User: The target is TPR repeat-containing protein YrrB: MNPNDLSAGIEKGRILYQLGRFDEAIQAFDAVIRIDRKNADAWYEKALVYSYMSCYEEVIQACDRSLQVNPEKAEAWFLRGLYLSVLDRCDEAILAYDNVLQIKPDSAGAWHNKGLIYERMGHYDKAITAYDSALRIHPDDKLVQENREKALNALKKK

The starting minibinder is: MKSKKEEYEKLKFLLLLLYGFKSFNPDFYEFPEFFKKLFKRAFKRIKKLFPGITKKELFKEVLSLKR

Here is the predicted structure of the unmutated complex.
Amino acid sequence: MNPNDLSAGIEKGRILYQLGRFDEAIQAFDAVIRIDRKNADAWYEKALVYSYMSCYEEVIQACDRSLQVNPEKAEAWFLRGLYLSVLDRCDEAILAYDNVLQIKPDSAGAWHNKGLIYERMGHYDKAITAYDSALRIHPDDKLVQENREKALNALKKK
Amino acid sequence: MKSKKEEYEKLKFLLLLLYGFKSFNPDFYEFPEFFKKLFKRAFKRIKKLFPGITKKELFKEVLSLKR
Repeated sequence: MNPNDLSAGIEKGRILYQLGRFDEAIQAFDAVIRIDRKNADAWYEKALVYSYMSCYEEVIQACDRSLQVNPEKAEAWFLRGLYLSVLDRCDEAILAYDNVLQIKPDSAGAWHNKGLIYERMGHYDKAITAYDSALRIHPDDKLVQENREKALNALKKK
Repeated sequence: MKSKKEEYEKLKFLLLLLYGFKSFNPDFYEFPEFFKKLFKRAFKRIKKLFPGITKKELFKEVLSLKR
């Protein structure tokens, strides 16, 4: 297939995605990937569509393919971490958020979500440390403040 | 899906993880139409599971979610 078919396939997938026709969007992005397996954006777009479909494992797989091509895409690391977290794959989620923070050390969201995962693991001291990093970025974040307090109370109750 | 309760717990945790992404994190990147849509879809799925749940009740539960 020629380059115009790849460009048309990407645009078709985006239009279908915007219209909420997710299965058709996936098929369009798959057609692009079949021709150009190293299209990091097509893999990432596919991960976004799977996110809307609640296809948790497929999100992670598509993020991994995007990151194999472009490991500096913090958005893909973050999306990977999000769904690993939902699937209770805590060690892998921490690693994904660490990669976000390697690229963007001032991501309060990555620090906060890392704290949530440590709390889920019962690692309350590490959770507090992560929440403190998020609060250095956004000191007035009431959600992070409340989660830090919960972790501190859980640590004392131990 | 395995169970209604298991899906509900996953969606609640997803909402908690996404809640930290509102306009509170401008330096990561704009949390624009994608994350707003994802948030809204997760909420819609929860309402399908529990049609009587209000937004206020859900967010109170999400913010107090046990880990």

All structures, and all verdicts on whether binding rises, falls or holds, are computed rather than measured.

How does a candidate with binder changes L14F, L16F and F21M stack up against the start? Leu14 touches target Leu82, Tyr83 and Val86; the other two meet target Leu116 and Phe78, respectively.

Model: Far behind it, by prediction. No reliable binding arrangement emerges, so contacts cannot explain the loss. The start remains the parent.

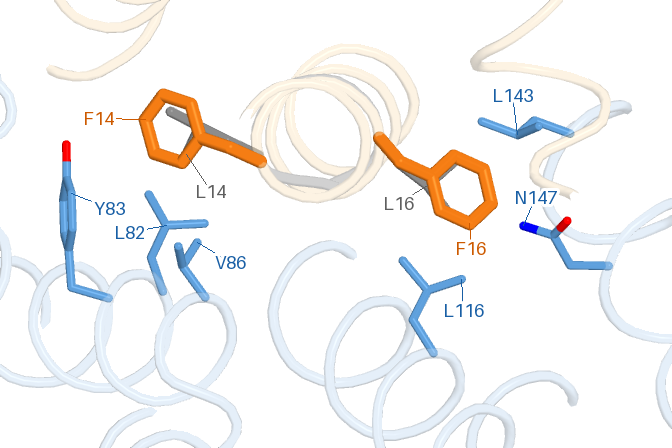
L14F and L16F near target Leu82 and Leu116, with old side chains gray, new ones orange and target residues blue. The close-ups each come from a single predicted structure, whose polar contacts are dashed; the text follows the consensus of the predictions, so the two can differ.

User: What happens with M1I, L18S and F28L? Met1 has no stable contact, Leu18 touches target Leu82, and Phe28 target Lys104.

Model: Predicted binding is roughly unchanged, so the parent stays. The binder shifts, with Ser18 grazing target Leu82 and Leu28 meeting target Glu75.

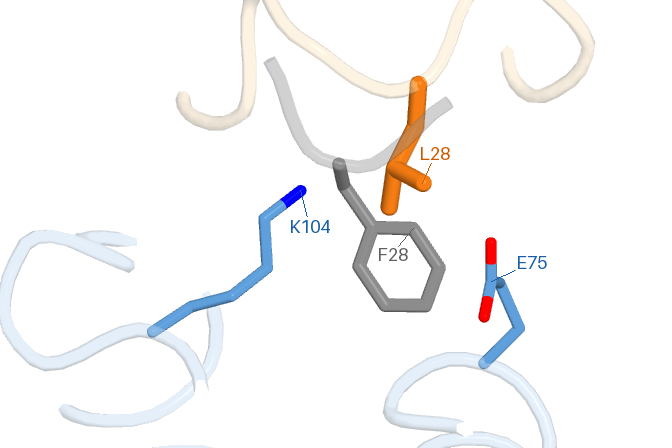
F28L near target Glu75 and Lys104, with the old binder overlaid on the new pose.

User: Rate L17Q, K37L and R41Y: helps, hurts, or neutral? Leu17 touches target Leu82, Ser85 and Asn113. Lys37 and Arg41 meet target Tyr52, the arginine also reaching target Phe22.

Model: Helps, in the model, and this becomes the parent. Binder Gln17 hydrogen-bonds to target Ser85 and Tyr97, Leu37 adds target Tyr17, and Tyr41 bonds to the target backbone at Tyr17, Gln18 and Gly20. Satisfying these polar groups probably helps, though no single change can be credited.

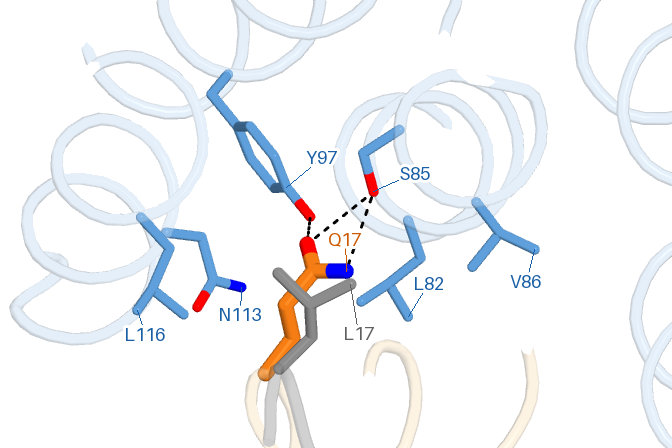
L17Q among target Leu82, Ser85, Tyr97 and Asn113.

User: Do S23R, F24L and N25D favour binding or disfavour it? Ser23 and Phe24 graze target Asp141, Phe24 also brushes target His138, and Asn25 has no steady partner.

Model: They are predicted to favour it and are carried forward. Arg23 forms a salt bridge with target Asp141. Leu24 nestles among target Ala108, Gly109, His112, His138, Asp141 and Val144. Asp25 hydrogen-bonds to target Ser107 and the backbone of Ala108 and Gly109. Leucine may fit better than a rigid ring, while aspartate plausibly suits the exposed amides where a target helix begins.

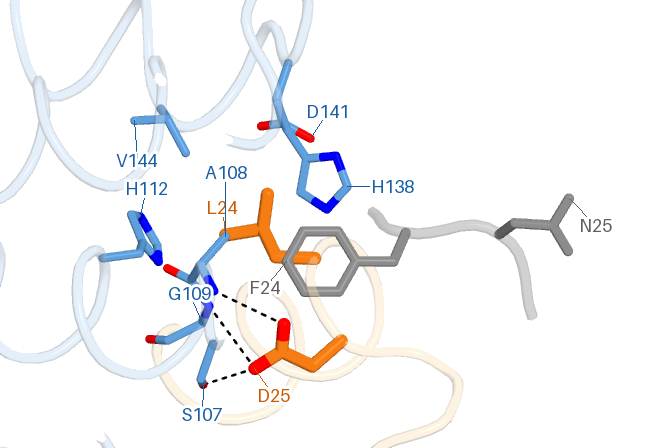
F24L and N25D near target Ser107, His112 and His138, with the old binder overlaid on the new pose.

User: Good or bad for binding: K10V, F13E and F21L? Lys10 touches target Val86; Phe13, target Ser85, Leu116 and Arg120; Phe21, target Phe78, Gly109 and Ala110.

Model: Bad, by prediction, so they are dropped. Val10 adds target Tyr56 and Glu13 pairs with target Arg120, but Leu21 keeps only target Phe78. Losing two aromatic surfaces may outweigh the salt bridge.

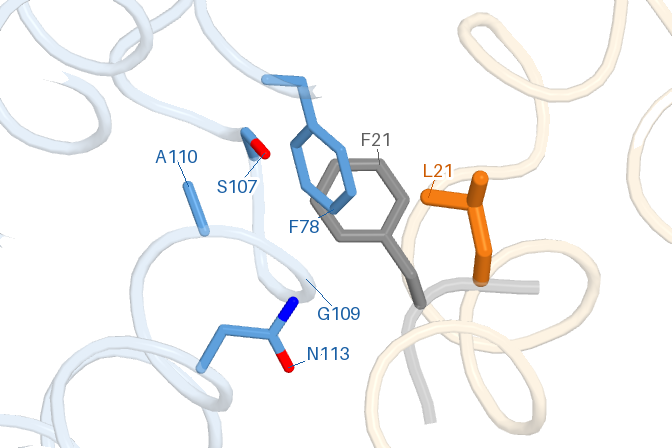
F21L beside target Phe78, Gly109 and Ala110.

User: How do L16Y, G20N and Y29G compare with the parent? Leu16 touches target Leu116, Gly20 grazes target His112 and Leu143, and Tyr29 hydrogen-bonds to target Tyr44 and Glu75.

Model: They come out ahead in predicted binding, giving a new parent. Tyr16 adds target Leu143 and a hydrogen bond to Asn147, while Asn20 rests against target His112 and Leu143. Gly29 loses the tyrosine's bonds, but binder Phe31 now meets target Glu75 and Phe78. Fuller packing along the binder's first helix may explain the gain.

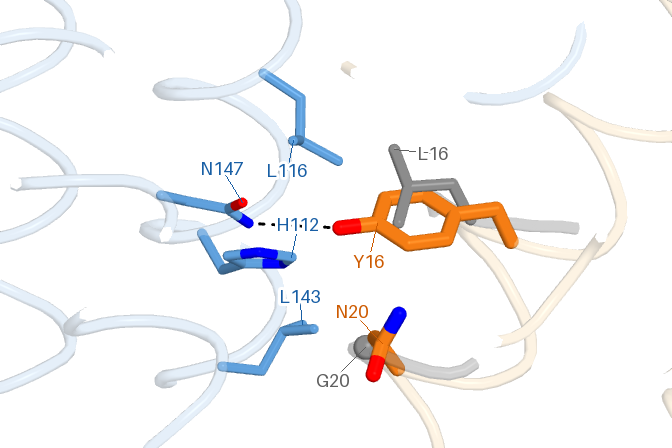
L16Y and G20N facing target His112, Leu116, Leu143 and Asn147.

User: What happens if we go with F43Y, S64N and R67F? Only Arg67 reaches the target, brushing its Leu116, Glu119, Asn147 and Lys150.

Model: Nothing much, computationally, and the parent stays. Phe67 lies more firmly on target Leu116, Glu119 and Asn147, while the others remain unengaged. The binder's tip seems to contribute little.

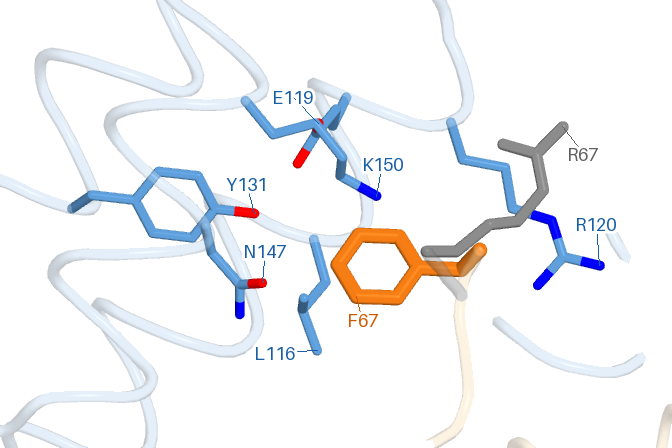
R67F near target Leu116, Glu119 and Asn147.

User: How do L14M, F28L and F31M rate? Leu14 touches target Leu82, Tyr83 and Val86; Phe28, target Ala74, Glu75, Val100 and Lys104; Phe31, target Glu75 and Phe78.

Model: They hurt predicted binding and are discarded. Met14 keeps the same partners, but Leu28 retains only target Lys104, and Met31 only target Phe78. F28L was tolerated earlier, but this parent's ring may have more packing to lose.

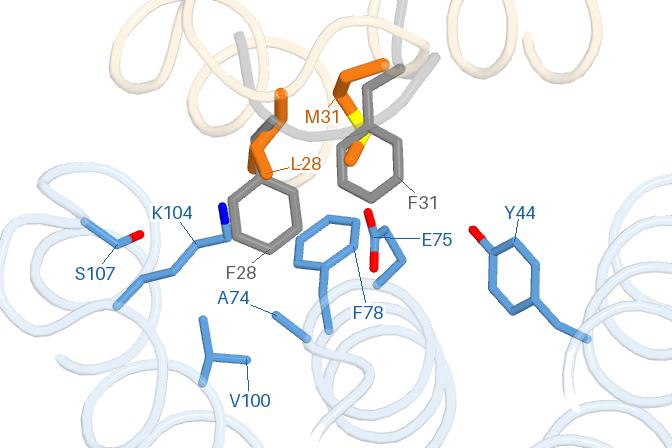
F28L and F31M near target Glu75, Phe78 and Lys104.

User: Do L24E, F34L and Y41I favour binding or disfavour it? Leu24 fills the pocket by target His112, Phe34 touches target Leu48, Ser51, Tyr52 and Leu79, and Tyr41 bonds to the target backbone.

Model: They strongly disfavour it in the model, so the parent stays. Glu24 hydrogen-bonds to target His112 but sits near negative target Asp141. Leu34 moves to target Glu75 and Phe78, and Ile41 loses the backbone bonds. Charge repulsion and lost anchors could both contribute.

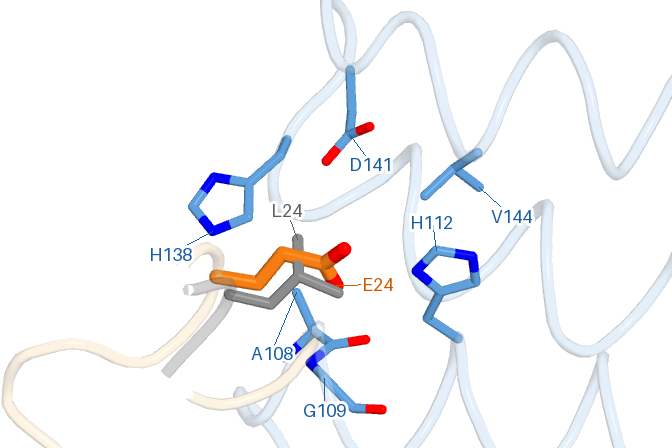
L24E among target His112, His138 and Asp141.

User: Good or bad: D25S, E30D and R67Y? Asp25 bonds to target Ser107, Ala108 and Gly109, Glu30 pairs with target Arg14, and Arg67 only skims the surface.

Model: Neither, by prediction, and none is kept. Ser25 still bonds to target Ser107 and Gly109, apparently standing in for aspartate. Asp30 loses the salt bridge, suggesting it is dispensable, and Tyr67 remains peripheral.

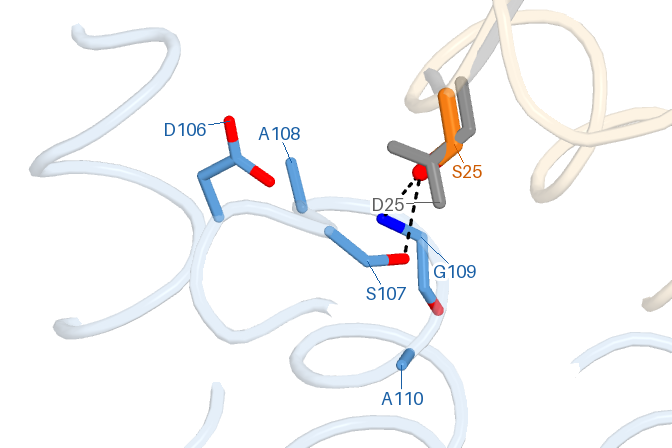
D25S beside target Ser107, Ala108 and Gly109.

User: How do F34Y, L37I and R67H stack up? Phe34 sits by target Leu48 and Tyr52, Leu37 touches target Tyr17, Gln18 and Tyr52, and Arg67 brushes target Leu116.

Model: Roughly level in the model, leaving the parent in place. Tyr34 keeps the ring's contacts and adds a hydrogen bond to target Ser51, Ile37 retains only target Tyr52, and His67 meets target Leu116. Small gains and losses may cancel.

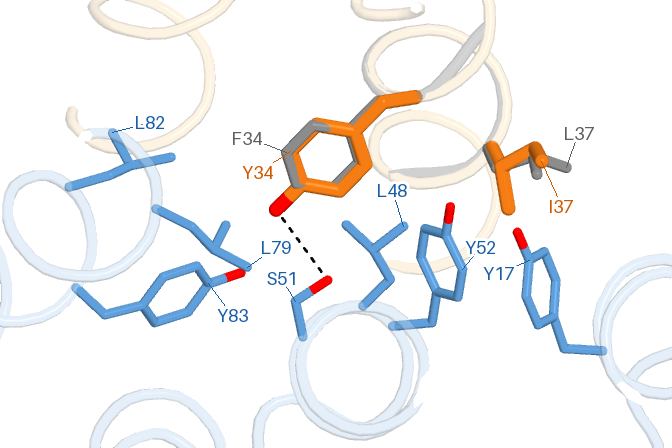
F34Y and L37I near target Tyr17, Ser51 and Tyr52.

User: What happens with F13N, F21Y and D25Y? Phe13 touches target Ile117 and Arg120, Phe21 lies between target Phe78 and Ala110, and Asp25 bonds around target Ser107.

Model: Predicted binding gets much weaker, and the candidate is dropped. Asn13 disengages, Tyr21 loses target Ala110, and Tyr25 merely touches target Gly109. The missing hydrogen bonds and reduced packing are plausible causes.

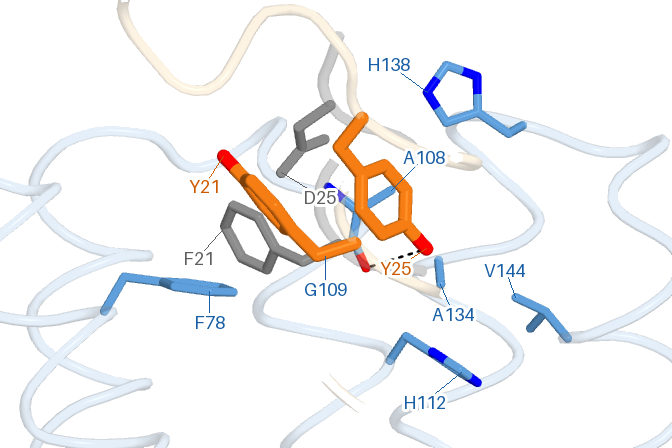
D25Y and F21Y near target Phe78, Ala108 and Gly109.

User: Rate L11I, I46V and L65F. Only Leu11 makes contact, grazing target Ser54 and Tyr56.

Model: Neutral, as computed, so the parent stays. Ile11 brushes target Tyr56 and the others still lack steady partners, probably lying too far out to matter.

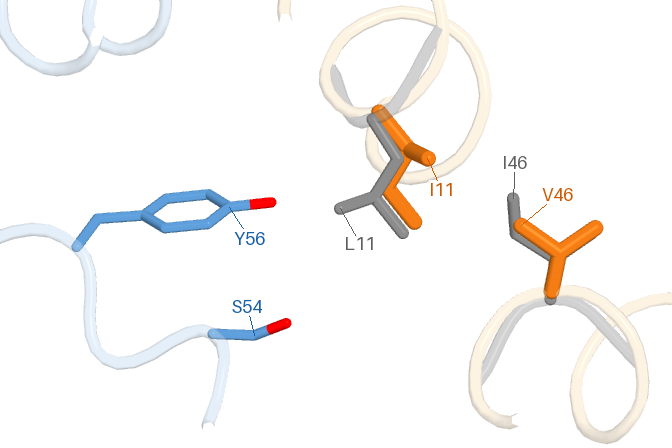
L11I and I46V, shown with target Ser54 and Tyr56.

User: Do L18M, F31L and R45A favour binding or disfavour it? Leu18 touches target Phe78, Phe31 meets target Glu75 and Phe78, and Arg45 hydrogen-bonds to target Ser54.

Model: Neither, the prediction suggests, and the parent is retained. Met18 and Leu31 both reach target Phe78, so nonpolar cover there may suffice. Ala45 loses contact at no evident cost.

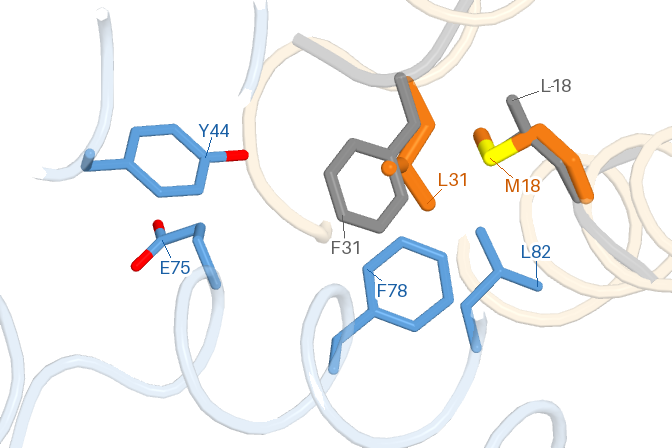
F31L and L18M around target Glu75 and Phe78.

User: Good or bad: F21W, F28R and K66Y? Phe21 touches target Phe78, Gly109 and Ala110, Phe28 sits by target Val100 and Lys104, and Lys66 has no stable partner.

Model: Bad for modelled binding, so they are set aside. Trp21 loses target Ala110. Arg28 bonds to target Ser107 but brings positive charge near target Lys104. Repulsion and poorer fit may outweigh Tyr66's new contacts with target Leu116, Asn147 and Lys150.

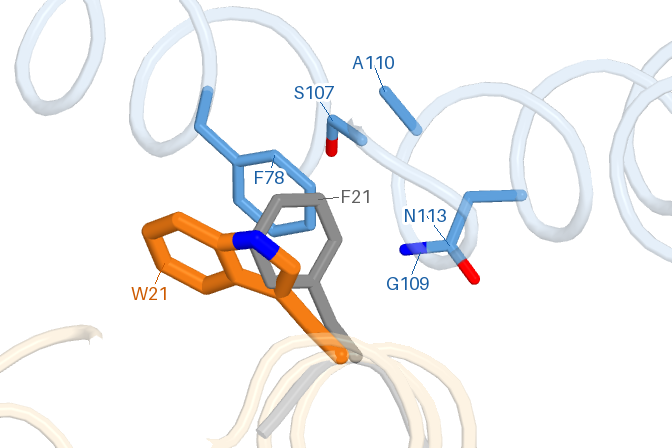
F21W beside target Phe78, Gly109 and Ala110.

User: How do Q17G, L24F and F31H compare with the parent? Gln17 bonds to target Ser85 and Tyr97, Leu24 nestles by target His112, and Phe31 covers target Glu75 and Phe78.

Model: They fall far behind in predicted binding and are not kept. Gly17 has only a backbone bond to target Asn113, Phe24 loses target Gly109 and His112, and His31 turns to target Tyr44 and Glu45. Lost side-chain bonds and poorer pocket fit probably contribute.

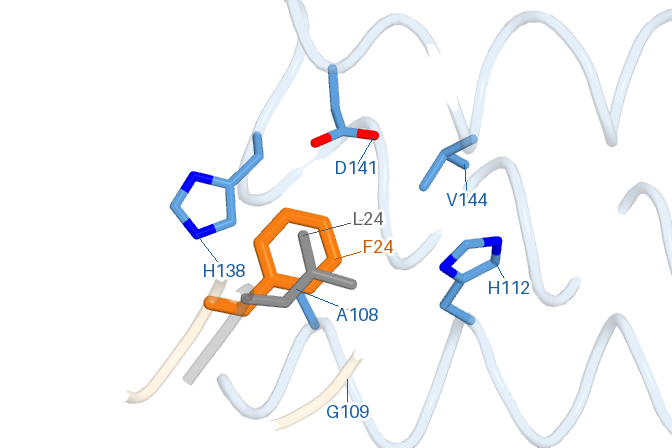
L24F among target Gly109, His112 and His138.

User: What happens with N20P, F28Y and R45K? Asn20 touches target His112 and Leu143; Phe28, target Ala74, Glu75, Val100 and Lys104; Arg45, target Ser54.

Model: Binding is expected to weaken sharply, so the parent stays. Pro20 keeps the same neighbours, Tyr28 trades target Glu75 and Val100 for Phe78, and Lys45 loses the hydrogen bond. These contacts hardly explain so large a drop; proline may distort the binder's first helix.

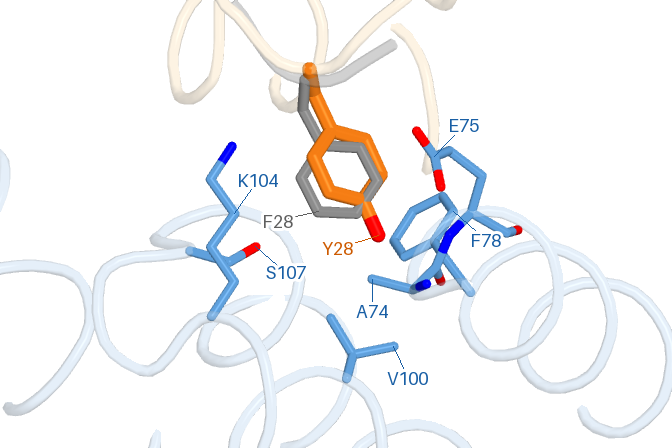
F28Y near target Ala74, Phe78 and Lys104.

User: Which design is best overall?

Model: The one carrying L17Q, K37L, R41Y, S23R, F24L, N25D, L16Y, G20N and Y29G, predicted to bind far better than the start, with a confidently modelled interface: MKSKKEEYEKLKFLLYQLYNFKRLDPDFGEFPEFFKLLFKYAFKRIKKLFPGITKKELFKEVLSLKR

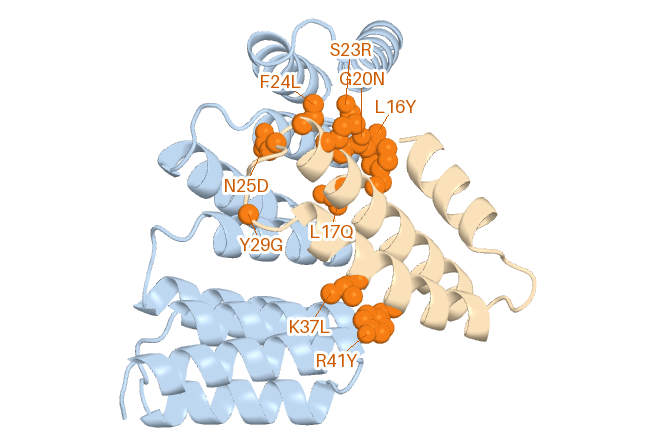
The final complex, with the target pale blue, the binder pale orange and changed side chains as orange spheres.

User: What does this target want from a binder?

Model: Changes came in groups, so individual preferences are inferred. On the binder's first helix, the predictions favour nonpolar packing from Phe13, Leu14, Phe21 and Leu24. Between these sit polar residues: Tyr16 for target Asn147, Gln17 for target Ser85 and Tyr97, Asn20 against target His112, and Arg23 for target Asp141.

Further along the binder, they favour a small hydrogen-bonding residue at 25, phenylalanine at 28, a nonpolar side chain at 31, an aromatic ring at 34, and Tyr41 reaching the target backbone. Positions 30 and 45 and the tail appear tolerant.

They argue against negative charge at 24, positive charge at 28, bulky rings at 24 or 25, and glycine at 17 or proline at 20 within the helix.